The target is the flagellar FliJ protein.

Target sequence: MASQSTLDTLIELARDRKTDAAQEFAKAVARAQQSKQRLQLLQNYRGEYETRMRTQAGVGIGGAQIANYNRFIAQLTDAYEQQELEIAQCEALVEHTRLAFLAEERKLKSFEILADRAEQRQTASEAKRTQKQFDEFAARAAFAGTNSRF

Starting nanobody, numbered sequentially along the chain: QLQLQESGPGLVKPSETLSLTCTVSGGSVSGEDYYGGWIRQPPGKGLEWIGHIDYSGTTYNNPSLENRVTISVDTSKNQFSLKLSSVTAADTAVYYCARLYLSYGDRATLFIVYRGQGTLVTVSS

All structures and binding outcomes here are computed predictions, not measurements.

## Trial 1: L100Y

The change L100Y lowers predicted affinity relative to the starting nanobody, which remains the template (the best design so far). In the binder's CDR3 loop, L100 only grazes target A92. With tyrosine there is no reliable bound model, possibly because the larger ring lacks room.

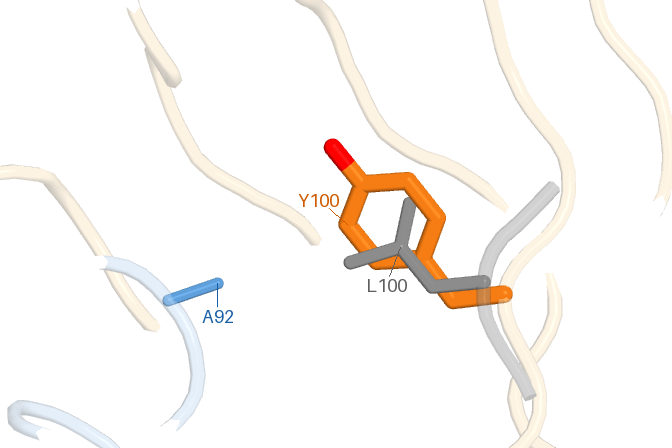
L100Y beside target A92, with the old side chain gray, the new one orange and the target residue blue. Only one of the repeated predictions is pictured each time, with dashes for its possible hydrogen bonds; some don't hold up in repeat predictions, and the text doesn't count them.

## Trial 2: A108R

With A108R, predicted affinity falls sharply. The backbone of A108, in CDR3, hydrogen-bonds to target R31, whereas the variant cannot be placed confidently. A long, positive side chain may be a poor neighbor for that arginine.

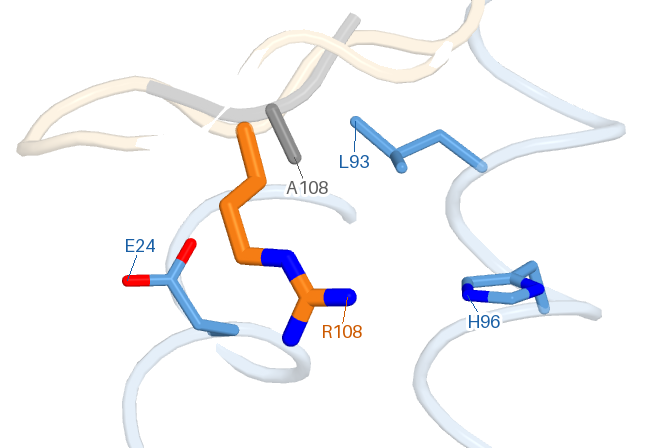
A108R with target E24, L93 and H96.

## Trial 3: Y35W and A108S

Combining Y35W and A108S gives much lower predicted affinity. In the template, CDR1 residue Y35 rests against target H96 and binder A108 bonds to target R31; the variant has no dependable binding mode. Either the larger ring or the added hydroxyl could be responsible.

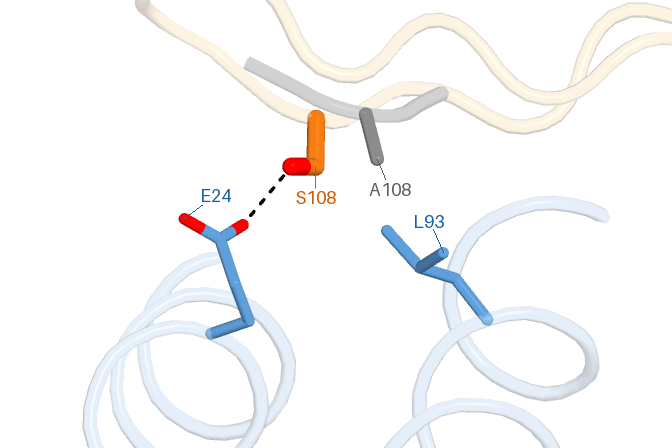
A108S with target E24 and L93.

## Trial 4: I112Y

The change I112Y leaves predicted affinity lower. I112, in CDR3, lies against target Q89 and forms a backbone hydrogen bond to it. The variant's placement is uncertain, which suggests that a bulky ring disturbs this close approach.

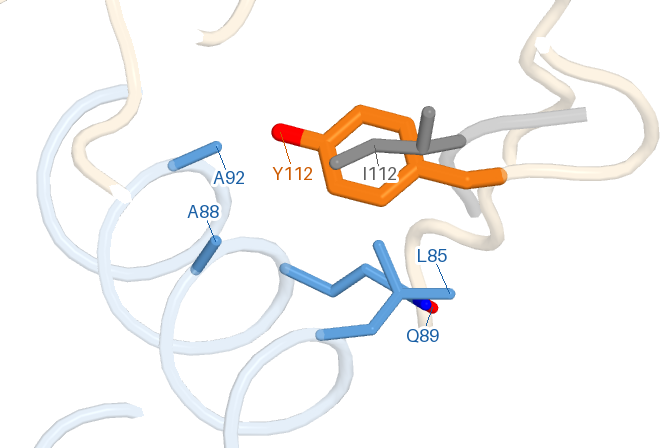
I112Y with target L85, A88, Q89 and A92.

## Trial 5: H52F and Y60Q

When H52F and Y60Q are made together, predicted affinity falls steeply. In the template's CDR2, H52 contacts target A92, and Y60 spans target E95, H96 and L99. No convincing complex remains, and losing histidine's polar groups cannot be separated from losing tyrosine's broad ring.

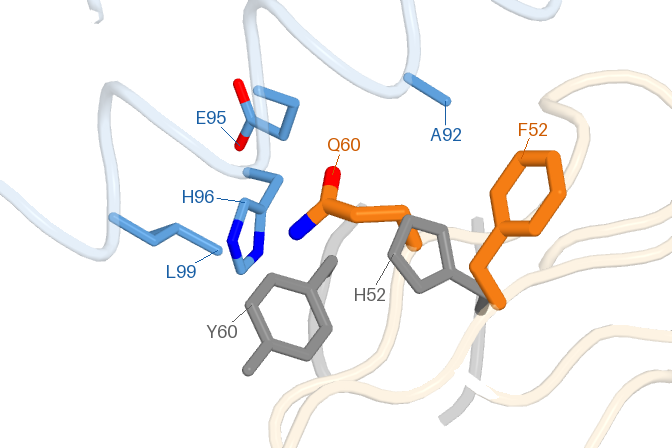
H52F and Y60Q with target A92, E95, H96 and L99.

## Trial 6: I112V

With I112V, predicted affinity rises. Valine keeps the packing and backbone hydrogen bond to target Q89 and adds contact with target L85. Elsewhere, binder Y35 gains a hydrogen bond to target H96. Alongside I112Y, this suggests that a compact side chain lets the binder settle better against the helix. The variant becomes the template.

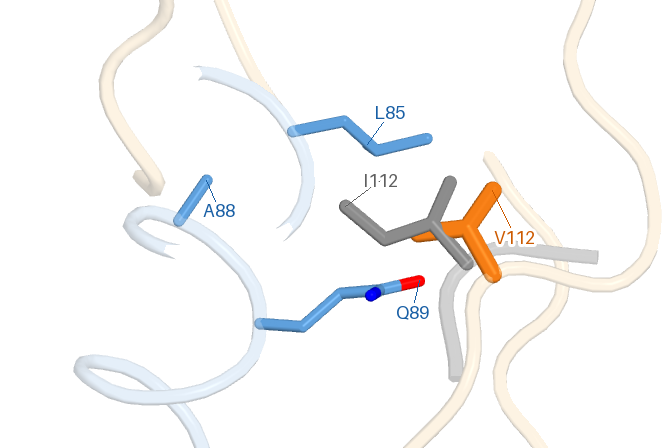
I112V with target L85, A88 and Q89.

## Trial 7: R107P and F111N

The pair R107P and F111N, both in CDR3, gives higher predicted affinity. R107 holds a positive charge near target R31, while proline packs there uncharged. Position 111 only brushes target Q89 before and after, and binder D106 gains a salt bridge to target K27. Relief of repulsion is plausible, but neither change is tested alone. Both are carried forward.

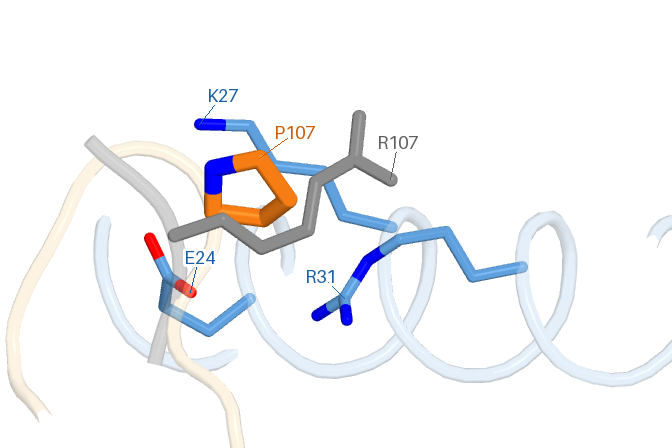
R107P with target E24, K27 and R31.

## Trial 8: L102I

After L102I, predicted affinity is about the same. In CDR3, leucine skims target L93 and H96, while isoleucine sits more firmly on H96. Binder Y104 gains a hydrogen bond to that histidine as binder Y35 loses its own, and binder L110 picks up target Q89. These shifts may cancel, and the template keeps leucine.

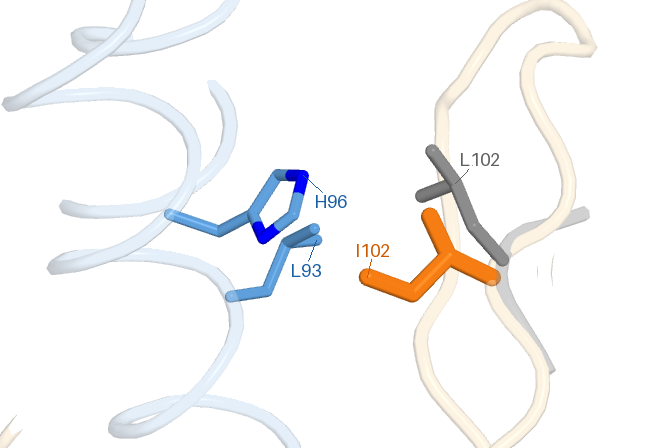
L102I with target L93 and H96.

## Trial 9: Y104S

The change Y104S leaves predicted affinity essentially level and is not adopted. Neither residue at this CDR3 position touches the target consistently, which probably explains why the ring is dispensable.

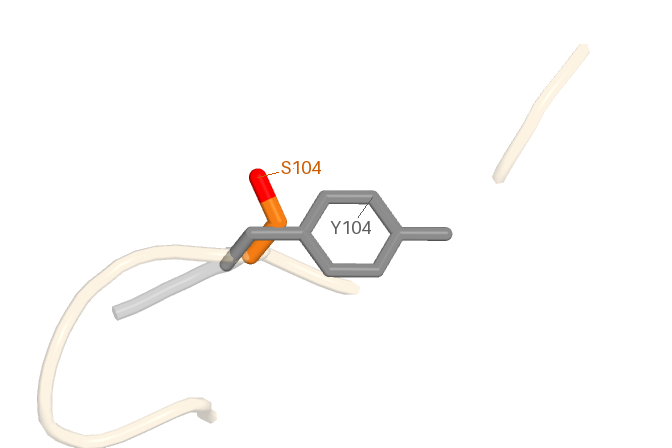
Y104S, with no target residue near enough to draw.

## Trial 10: Y60P and A108F

With Y60P and A108F, predicted affinity is far lower. The template's Y60 lies on target H96 and L99, and its A108 bonds to target R31; the variant finds no reliable position. Proline may distort the CDR2 backbone, phenylalanine may crowd CDR3, or both.

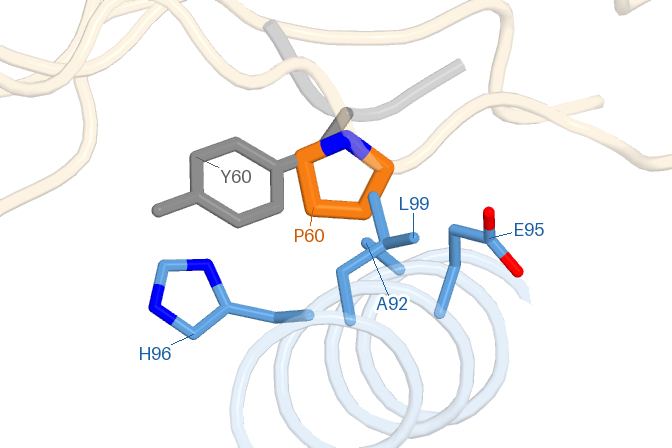
Y60P overlaid on the template's pose, with target A92, E95, H96 and L99.

## Trial 11: T59W and A108Q

Together, T59W and A108Q cause a large fall in predicted affinity. T59, in CDR2, makes only glancing contact with target L99, and the new contacts cannot be assigned. The result fits a need for a small residue at 108, although the bulky tryptophan could also contribute.

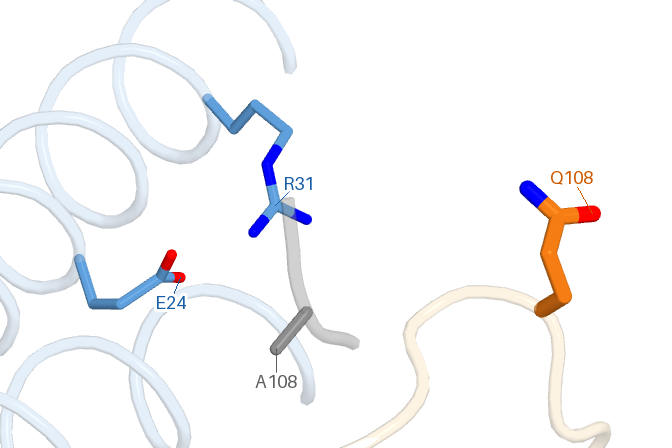
A108Q overlaid on the template's pose, with target E24 and R31.

## Trial 12: L110G

For L110G, predicted affinity is much lower. L110, in CDR3, nestles against target A92 and L93, and without its side chain no confident complex emerges. Glycine probably leaves this hydrophobic patch uncovered and may also loosen the loop.

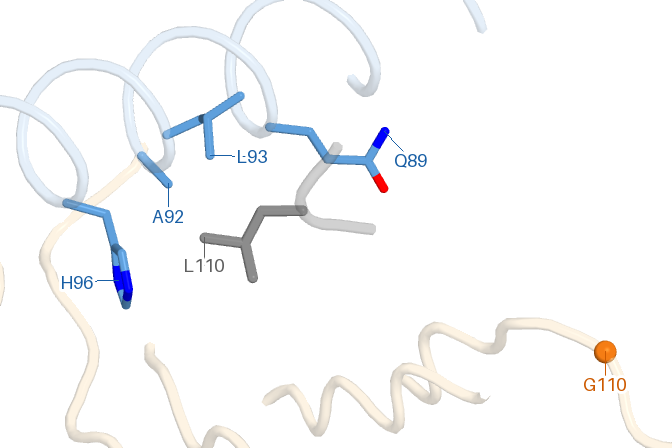
L110G overlaid on the template's pose, with target Q89, A92, L93 and H96.

## Trial 13: Y60F and N111F

When Y60F accompanies N111F, predicted affinity falls markedly. The first removes the hydroxyl from the ring on target H96 and L99; the second restores the starting phenylalanine near target Q89. The variant has no trustworthy bound structure, and the template's contacts do not explain so large a loss.

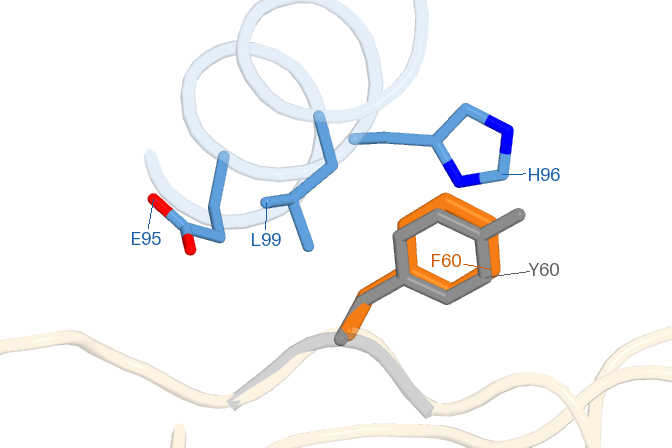
Y60F overlaid on the template's pose, with target E95, H96 and L99.

## Trial 14: G105R

The change G105R gives far lower predicted affinity. G105 has no persistent target contact and the variant's placement is unresolved, so contacts offer no explanation. CDR3 may need glycine's backbone freedom here, or may tolerate added positive charge poorly.

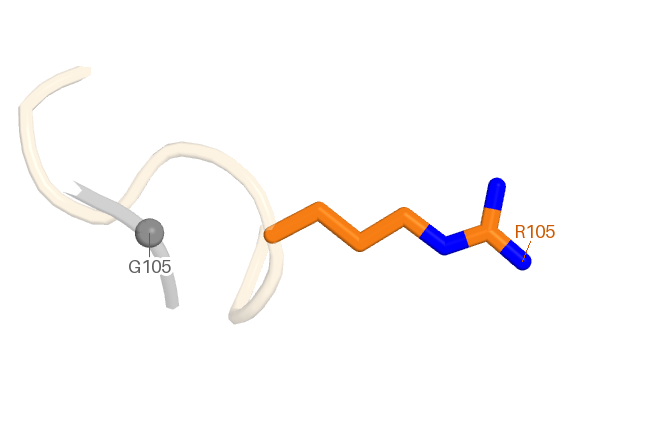
G105R, with no target residue near enough to draw.

## Trial 15: P107G

With P107G, predicted affinity is higher. Proline rests on target R31, whereas glycine only lightly touches target E24, K27 and R31. Binder D106 loses its salt bridge to K27 but gains a backbone hydrogen bond to R31, and binder A108 gains one to E24. Flexibility may let the loop turn its backbone toward this helix. The variant becomes the template.

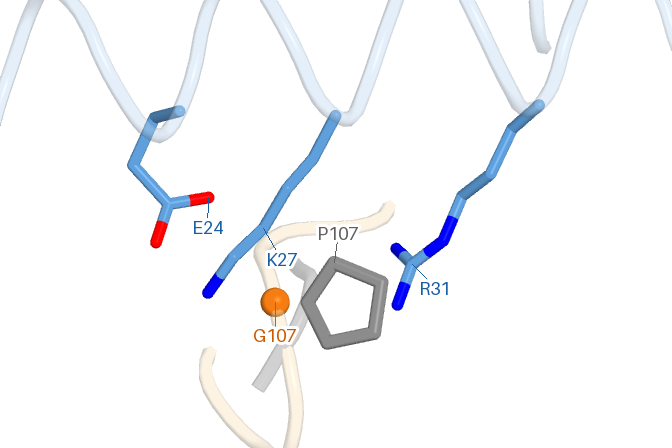
P107G with target E24, K27 and R31.

## Trial 16: T109E and L110D

Pairing T109E with L110D makes predicted affinity fall sharply. In the template, T109 grazes target R31 and L93, and L110 covers target A92 and L93; the variant cannot be positioned reliably. Burying aspartate on that nonpolar patch is probably costly, consistent with L110G, though T109E may share the blame.

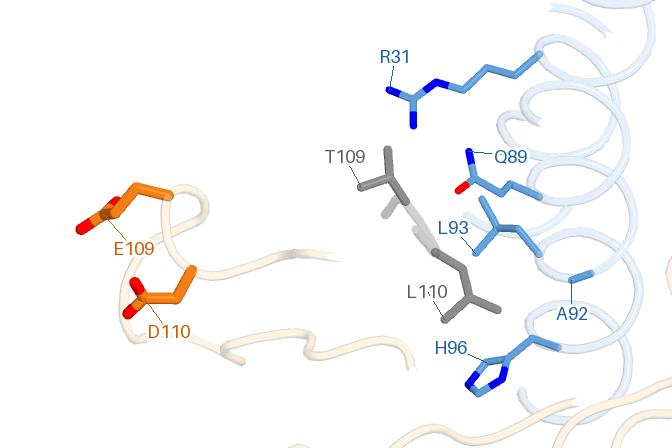
T109E and L110D overlaid on the template's pose, with target R31, Q89, A92, L93 and H96.

## Trial 17: D106S

After D106S, predicted affinity holds roughly steady, and the template keeps aspartate. A backbone hydrogen bond to target R31 gives way to one with target K27, suggesting that the negative charge matters little in this template.

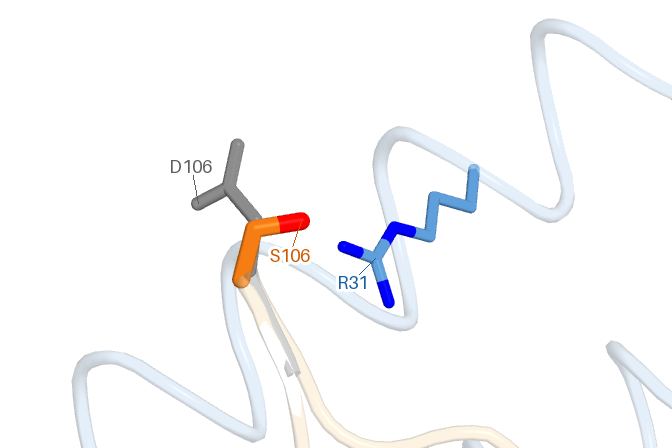
D106S with target R31.

## The best design

The best design comes from trial 15 and carries R107G, F111N and I112V. Its predicted affinity is far higher than the starting nanobody's, and its interface is modelled with moderate confidence.

Final sequence: QLQLQESGPGLVKPSETLSLTCTVSGGSVSGEDYYGGWIRQPPGKGLEWIGHIDYSGTTYNNPSLENRVTISVDTSKNQFSLKLSSVTAADTAVYYCARLYLSYGDGATLNVVYRGQGTLVTVSS

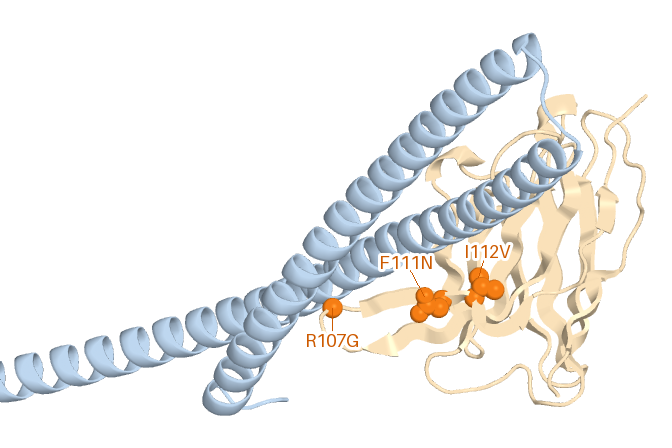
The final complex, with the target pale blue, the binder pale orange and side chains that differ from the start as orange spheres.

## What the target wants from a binder

Along the target helix from E84 to L99, the predictions favor closely fitted nonpolar side chains: leucine at binder position 110 over target A92 and L93, and compact valine at binder position 112 against target L85 and Q89. Binder Y35 and H52 hydrogen-bond to target H96, and binder Y60 packs against it. These rings are changed only in paired edits, so their individual worth is uncertain. Binder framework residues L47, W49 and P63 also line this helix but are untested.

Facing target E24, K27 and R31, the predictions favor a loop that bonds through its backbone, with glycine at binder positions 105 and 107, aspartate or serine at 106, and alanine at 108. They disfavor arginine at 105, 107 or 108, tyrosine at 100 or 112, and loss of the hydrophobic side chain at 110.